Single-residue replacements in a nanobody designed against an HPr family phosphocarrier protein

The target is an HPr family phosphocarrier protein from Bacillaceae. The site addressed by the binder, a nanobody (VHH), is a largely helical surface on which hydrophobic side chains lie alongside polar and positively charged ones.

Target sequence: MNKIESASVIIKNKLSMKTILDLYQKSKSFNGTAFLYSGNKLTQVKNLPKLVSFLLTVTPGSIVKIIVEGSSSEKHLQSIAEICQQSHSKHSLKRNTSYNSIQI

Starting nanobody sequence: QVQLVESGGGLVQAGGSLRLSCAASGFTIRDSFIAWFRRAPGKEREFVAYIYDAENIIEYTDSVKGRFTISRDHAKNTVSLQMNSLRPEDTAVYYCAKLTDDPDGAKVYWGQGTRVTVSA

This is the structural model for those sequences.
Amino acid sequence: MNKIESASVIIKNKLSMKTILDLYQKSKSFNGTAFLYSGNKLTQVKNLPKLVSFLLTVTPGSIVKIIVEGSSSEKHLQSIAEICQQSHSKHSLKRNTSYNSIQI
Amino acid sequence: QVQLVESGGGLVQAGGSLRLSCAASGFTIRDSFIAWFRRAPGKEREFVAYIYDAENIIEYTDSVKGRFTISRDHAKNTVSLQMNSLRPEDTAVYYCAKLTDDPDGAKVYWGQGTRVTVSA
């Protein structure tokens, strides 16, 4: 059973290159897949050039949907959300859980 | 050994132009992700422009669109940033950066930077 977690976050500030690489490195070790979606653009977090391009060019204030499938997808979703928000607040995250294939 | 050397910085009046160059050694810029960042006094580095893929996939930060042009020369193994209509807000040290995904981790290689000062 593939557990799919998703949530939307607001990117308040542009992320530094160091932060983007940290996100990528965490996603390399994650046993599953993760995507970011905004502005009709979808990118896999494990695709480094496209991840960097996406996060360097996203407009501050944009809504980004995070989609994670795999083991411990809840924890990985939360980690991505904290990095994207550059915050430690966890109570504002509205999660959606699915057990089917990812539909965009 | 990966090295990036920026040049072309200097003092210019507002409305003027400068062309920055990033000479790469130890790797080919073909299919490399090469970016320009800048650091204004008292601020953190911020993204300016990147070029990626042999098909010239290019993006700019909003504040420089229409004024700056990134390009590359495979024969010289260089990436350039043409900066037109310069403003005092463009004053910064400009850095060339290379993104890599080595087996032991993703890394950014930074050049030493070249100083650009735009006077009113």

Every statement about binding rests on a prediction of the interface, and structures and outcomes alike are computed rather than measured. Residues are numbered sequentially along each chain, without an antibody numbering scheme.

In the starting model, the binder's CDR1 and CDR2 loops cover target P49, V52, S53 and T57, while CDR3 meets target M17, L21, Y24, K28, L48 and V52. The binder's framework also takes part, with F37 against target M17 and L56, and F47 against target L56. Each round makes one replacement in the running best, which is initially the starting design.

Round 1. P103A replaces a CDR3 proline that has no persistent contact with the target. The predicted interaction between the target and the variant is essentially unaffected, and the replacement is not kept. The alanine also stays clear of the target, although binder E55 gains a salt bridge with target K50. The proline ring appears to contribute little to the interface.

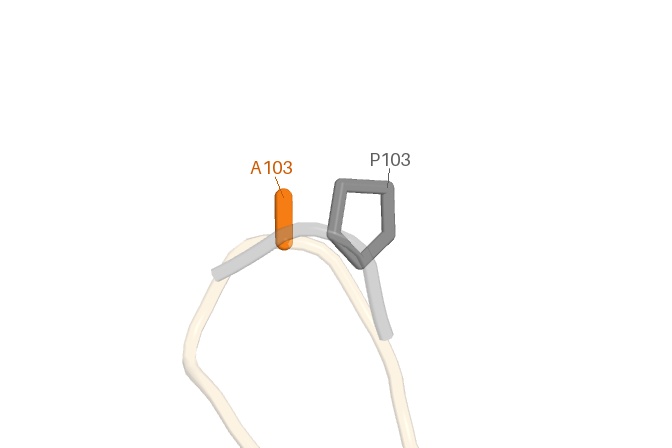
Binder replacement P103A, with no target residue near enough to draw; close-ups show the old side chain in gray, the new one in orange and target residues in blue. Only one of the repeated predictions is pictured each time, with dashes for its possible hydrogen bonds; the description keeps to bonds found in a majority of the models.

Round 2. Y52M exchanges a CDR2 tyrosine, which rests against target P49, for a flexible methionine. The predicted change in binding is a decrease, so Y52 stays. The variant cannot be placed on the target with confidence, leaving its contacts unknown. Aromatic rings often stack well on proline, and methionine may be a poor substitute for that flat face.

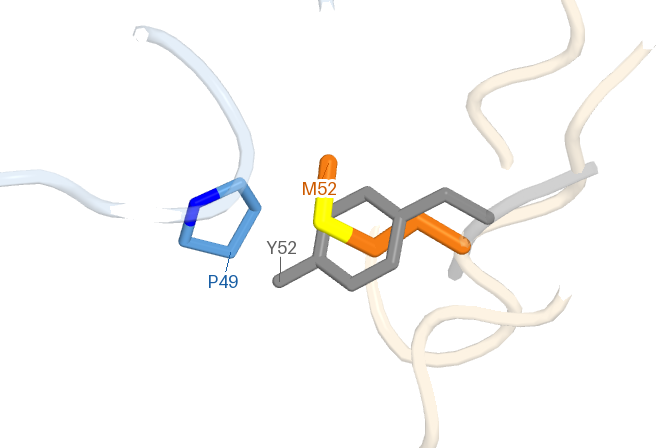
Binder replacement Y52M beside target P49.

Round 3. L99F puts an aromatic ring in place of a CDR3 leucine that sits among target L21, L48 and V52. The expectation from the model is that L99F greatly weakens binding, and it is discarded. No reliable bound arrangement emerges. Since phenylalanine is also hydrophobic, the likely difficulty is fitting a larger, rigid ring into this patch.

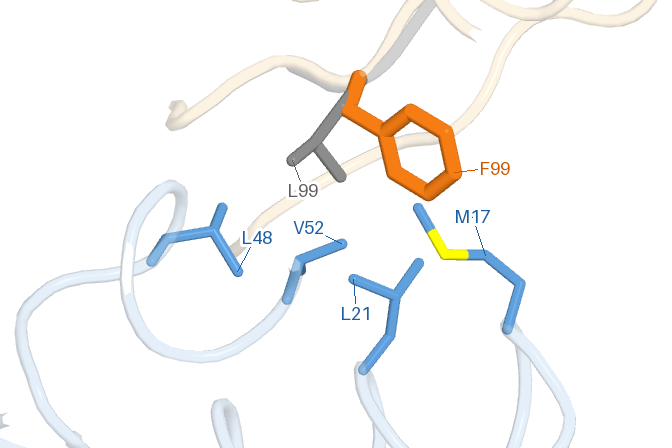
The binder's L99F variant laid onto the earlier design's pose, with target M17, L21, L48 and V52.

Round 4. L99I converts the same leucine, still against target L21, L48 and V52, into its beta-branched isomer. Swapping in isoleucine is predicted to make the nanobody a stronger binder, and the variant becomes the running best. I99 touches target M17 and L48, while binder D101 loses its contact with L48. Side-chain size is unchanged, so the gain probably reflects shape, or the effect of branching on the base of CDR3.

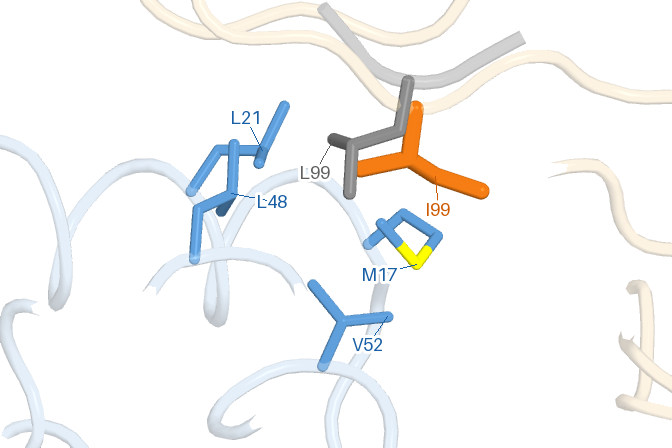
Binder replacement L99I among target M17, L21, L48 and V52.

Round 5. V108L lengthens a CDR3 valine that lies against target M17 and L21. The modelled interaction with the target suffers severely, and V108 is retained. The model gives no trustworthy placement from which to read new contacts. One possibility is that this position needs the compact, beta-branched shape of valine and has no room for leucine's longer reach.

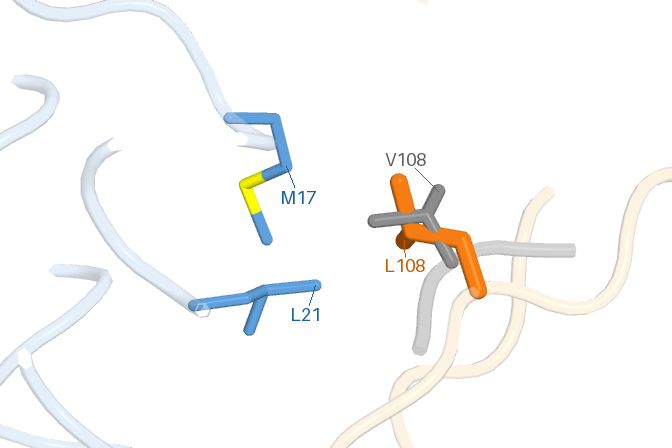
Binder replacement V108L with target M17 and L21.

Round 6. D101N turns a CDR3 aspartate into its neutral amide. The aspartate lies against target Y24, hydrogen-bonds to it and forms a salt bridge with target K28. The computed effect on binding is a large decrease, and the replacement is dropped. How the variant would sit on the target is uncertain. Asparagine keeps roughly the same size and can still hydrogen-bond, which points to the negative charge as the important feature.

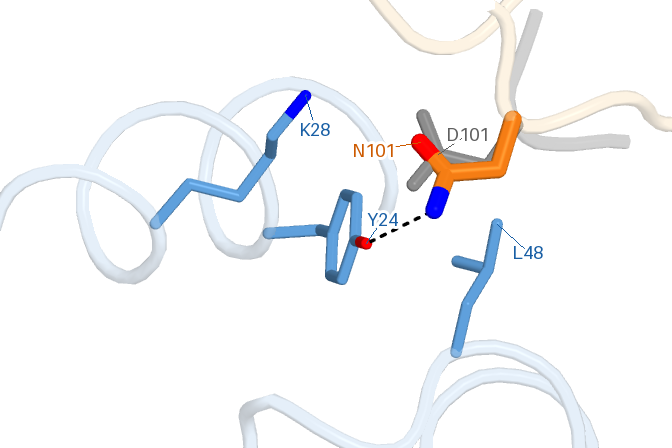
Binder replacement D101N with target Y24, K28 and L48.

Round 7. F33L substitutes leucine for a CDR1 phenylalanine in contact with target P49 and V52. The prediction is that F33L greatly strengthens binding, and it joins L99I in the running best. L33 lies against target L48 and P49. Binder Y50 gains a hydrogen bond to the backbone of target P49 and a contact with V52, and binder I57 now reaches P49. Meanwhile, binder F47 and I99 lose contact with target T57 and L48, respectively. The smaller side chain plausibly lets CDR2 settle more closely around the target proline.

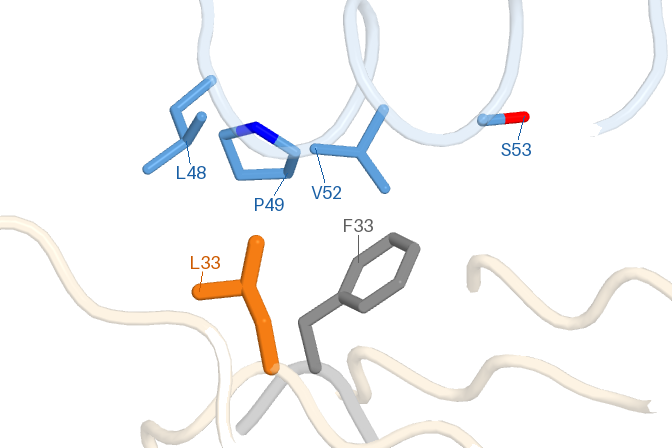
Binder replacement F33L with target L48, P49, V52 and S53.

Round 8. I57Q places a polar glutamine where a CDR2 isoleucine covers target P49 and K50. Swapping in glutamine is expected to leave a weaker binder, so I57 remains. Q57 only grazes K50. Binder L33 shifts from target L48 to V52, and binder Y50 leaves V52 and moves its hydrogen bond from the P49 backbone to target S53. A hydrophobic side chain here seems to support the arrangement that came with F33L.

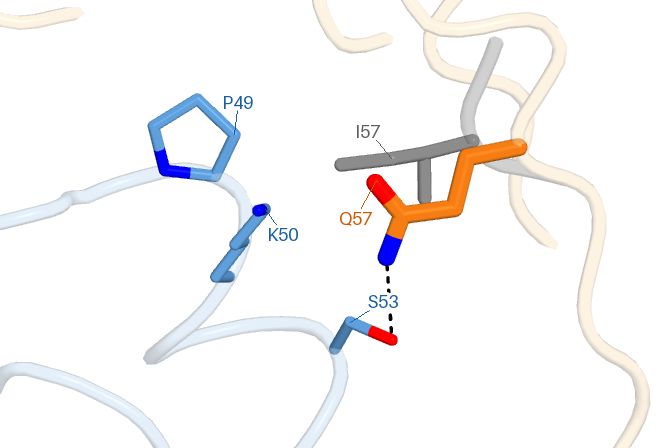
Binder replacement I57Q near target P49, K50 and S53.

Round 9. G105A adds a methyl group to a CDR3 glycine that only brushes target Q25. The predicted interaction suffers greatly, and the glycine is kept. Alanine makes the same marginal contact and no other contacts change, so the contacts do not explain the result. The loop may need a backbone conformation that glycine adopts more easily.

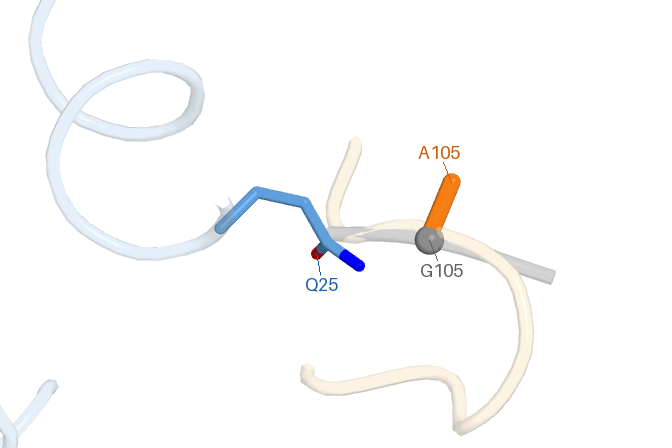
Binder replacement G105A beside target Q25.

Round 10. Y52I replaces the CDR2 tyrosine on target P49 with a branched aliphatic residue. The predicted change in binding is a steep decrease, and the running best stands. I52 still touches P49, but binder L33 trades target L48 for V52, while binder Y50 leaves V52 and hydrogen-bonds to target S53 instead of the P49 backbone. Together with Y52M, this suggests that hydrophobicity alone cannot stand in for the tyrosine ring.

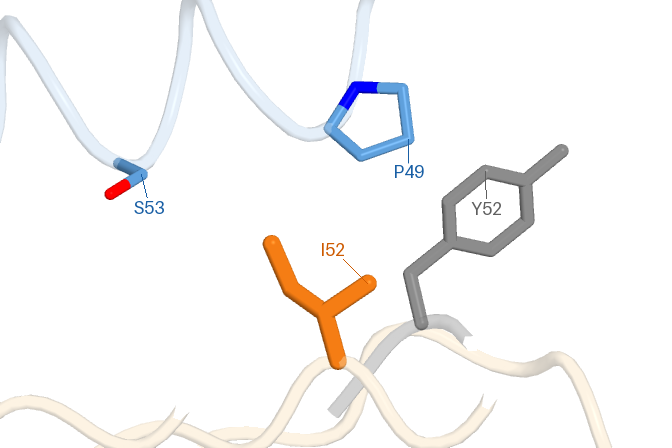
Binder replacement Y52I with target P49 and S53.

Round 11. D101W introduces tryptophan in place of the CDR3 aspartate, which now lies against both target Y24 and K28 while keeping its hydrogen bond and salt bridge. The model indicates that D101W sharply weakens binding, and it is not adopted. No dependable bound structure is obtained. As with asparagine, loss of the charge is a likely cause, here perhaps compounded by bulk.

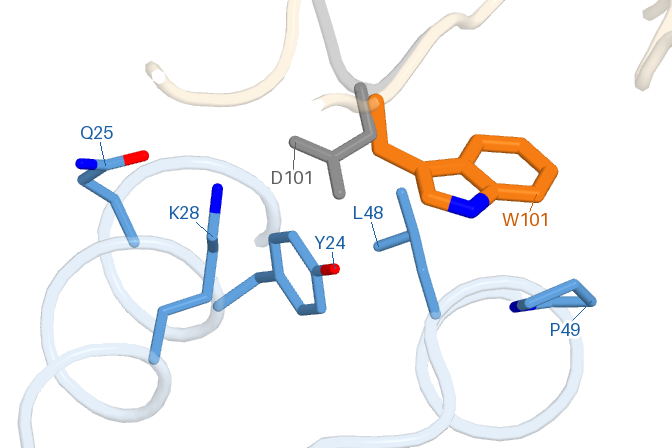
Binder replacement D101W with target Y24, Q25, K28, L48 and P49.

Round 12. Y50P puts proline in place of the CDR2 tyrosine that hydrogen-bonds to the backbone of target P49 and rests on V52 and S53. With proline swapped in, the nanobody is predicted to be a much weaker binder, so Y50 stays. P50 scarcely reaches S53. Binder L33 moves from target L48 to V52, binder F47 picks up target T57, and binder E59 leaves T57 for a salt bridge with target K41. These contacts apparently cannot offset the missing ring and hydroxyl, and proline may also distort the strand.

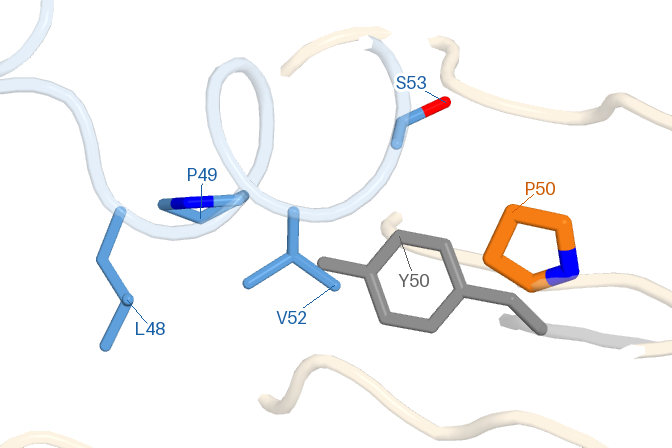
Binder replacement Y50P with target L48, P49, V52 and S53.

Round 13. I99W exchanges the CDR3 isoleucine, which in the running best touches target M17 and V52, for tryptophan. The computed interaction suffers heavily, and I99 is retained. The variant's position on the target is unresolved. The outcome echoes L99F and suggests that this patch accommodates a medium aliphatic side chain much more readily than an aromatic one.

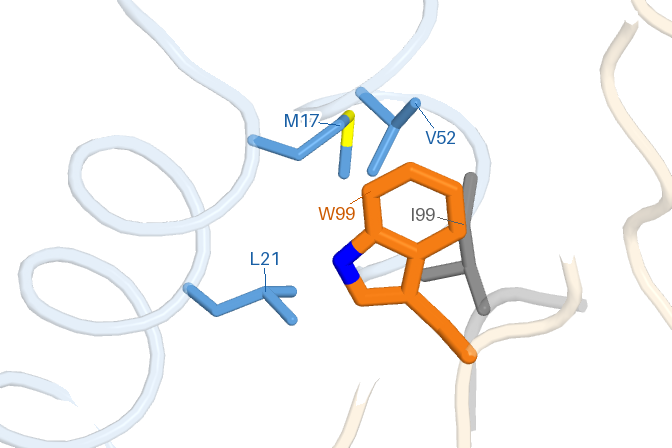
The binder's I99W variant laid onto the earlier design's pose, with target M17, L21 and V52.

Round 14. D101M substitutes methionine for the CDR3 aspartate that hydrogen-bonds to target Y24 and pairs with target K28. The modelled change in binding is a large decrease, and the aspartate remains. M101 still lies against both residues but forms neither polar interaction, and binder I99 loses target V52. Uncharged residues of very different shapes have now fared alike, supporting the inference that the carboxylate matters more than filling the space.

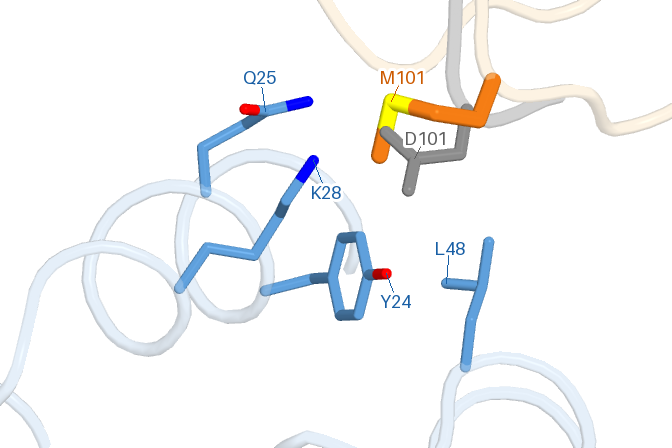
Binder replacement D101M with target Y24, Q25, K28 and L48.

Round 15. V108P places proline at the CDR3 valine that now contacts target M17. The expectation is that V108P weakens binding substantially, and it is set aside. The modelled complex is too uncertain to describe. Proline is close to valine in size but restricts the backbone and lacks an amide hydrogen. Taken with V108L, the result suggests that both side-chain shape and backbone geometry matter here.

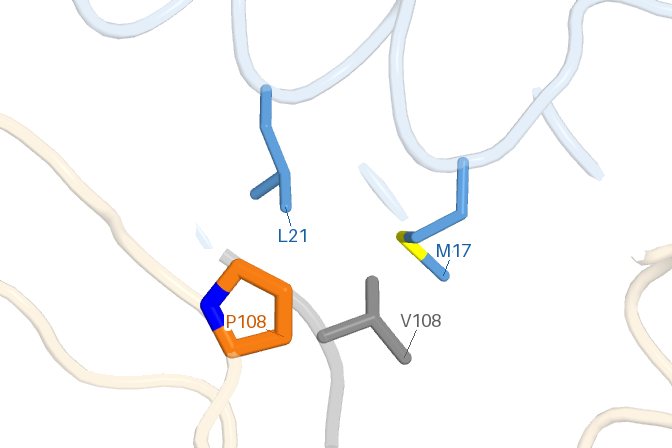
Binder replacement V108P with target M17 and L21.

Round 16. E59L replaces with leucine a CDR2 glutamate that hydrogen-bonds to target S53 and lies along S53 and T57. Swapping in leucine is predicted to give a weaker binder, so E59 is kept. L59 touches both target residues without the hydrogen bond, and binder I57 loses contact with target P49. This hydroxyl-bearing part of the helix probably prefers a polar partner.

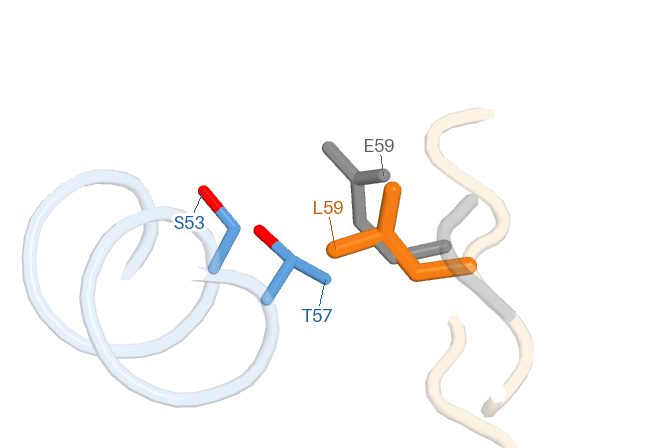
Binder replacement E59L beside target S53 and T57.

Round 17. A106I enlarges a CDR3 alanine that sits against target L21 and Y24 and hydrogen-bonds through its backbone to target Q25. The predicted interaction suffers greatly, and the replacement is not carried forward. I106 preserves those contacts, but binder E59, I99 and V108 lose target T57, V52 and M17, respectively. Binder F47 gains target M17, and binder Y50 gains target L56 and a hydrogen bond to the S53 backbone. Such widespread changes suggest that the added bulk shifts the whole nanobody on the site.

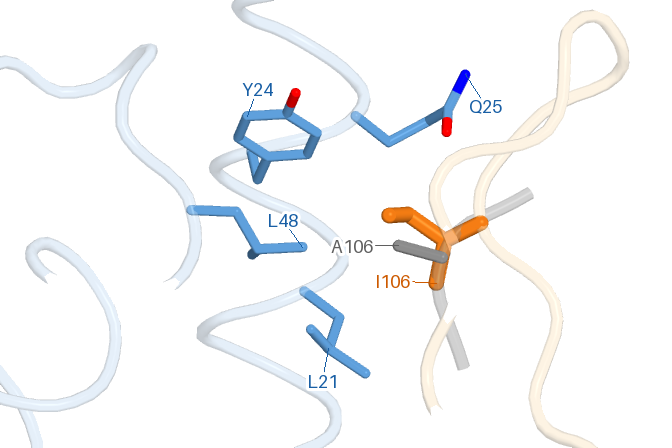
Binder replacement A106I with target L21, Y24, Q25 and L48.

The best design overall carries L99I and F33L. It is predicted to bind far better than the starting nanobody, and its interface is modelled with confidence.

Final nanobody sequence: QVQLVESGGGLVQAGGSLRLSCAASGFTIRDSLIAWFRRAPGKEREFVAYIYDAENIIEYTDSVKGRFTISRDHAKNTVSLQMNSLRPEDTAVYYCAKITDDPDGAKVYWGQGTRVTVSA

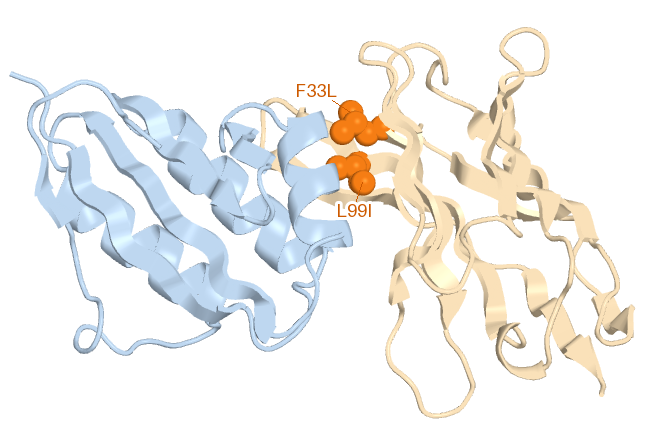
The whole final complex, with the target in pale blue, the binder in pale orange and the side chains changed by F33L and L99I as orange spheres.

The predictions favor a binder that meets this target's hydrophobic surface with closely fitting side chains of moderate size. Leucine is preferred to phenylalanine at binder position 33, against target L48 and P49. Isoleucine is preferred at position 99, against target M17 and V52, and valine at position 108, against M17. Binder A106 appears to need to stay small beside target L21 and Y24, and glycine is favored at 105 for reasons the contacts do not reveal. Framework F37 and F47 cover target L56, with F37 also on M17, but neither is tested by replacement.

Around target P49, the predictions favor binder tyrosines at 50 and 52 and a hydrophobic isoleucine at 57. At the polar edges they favor carboxylates, with binder D101 facing target Y24 and K28, and binder E59 facing target S53. The changes to avoid, on this computed evidence, are loss of the charge at 101, aromatic rings at 99, extra bulk at 105, 106 or 108, proline at 50 or 108, nonaromatic residues at 52, and the exchange of hydrophobic for polar character at 57 or the reverse at 59.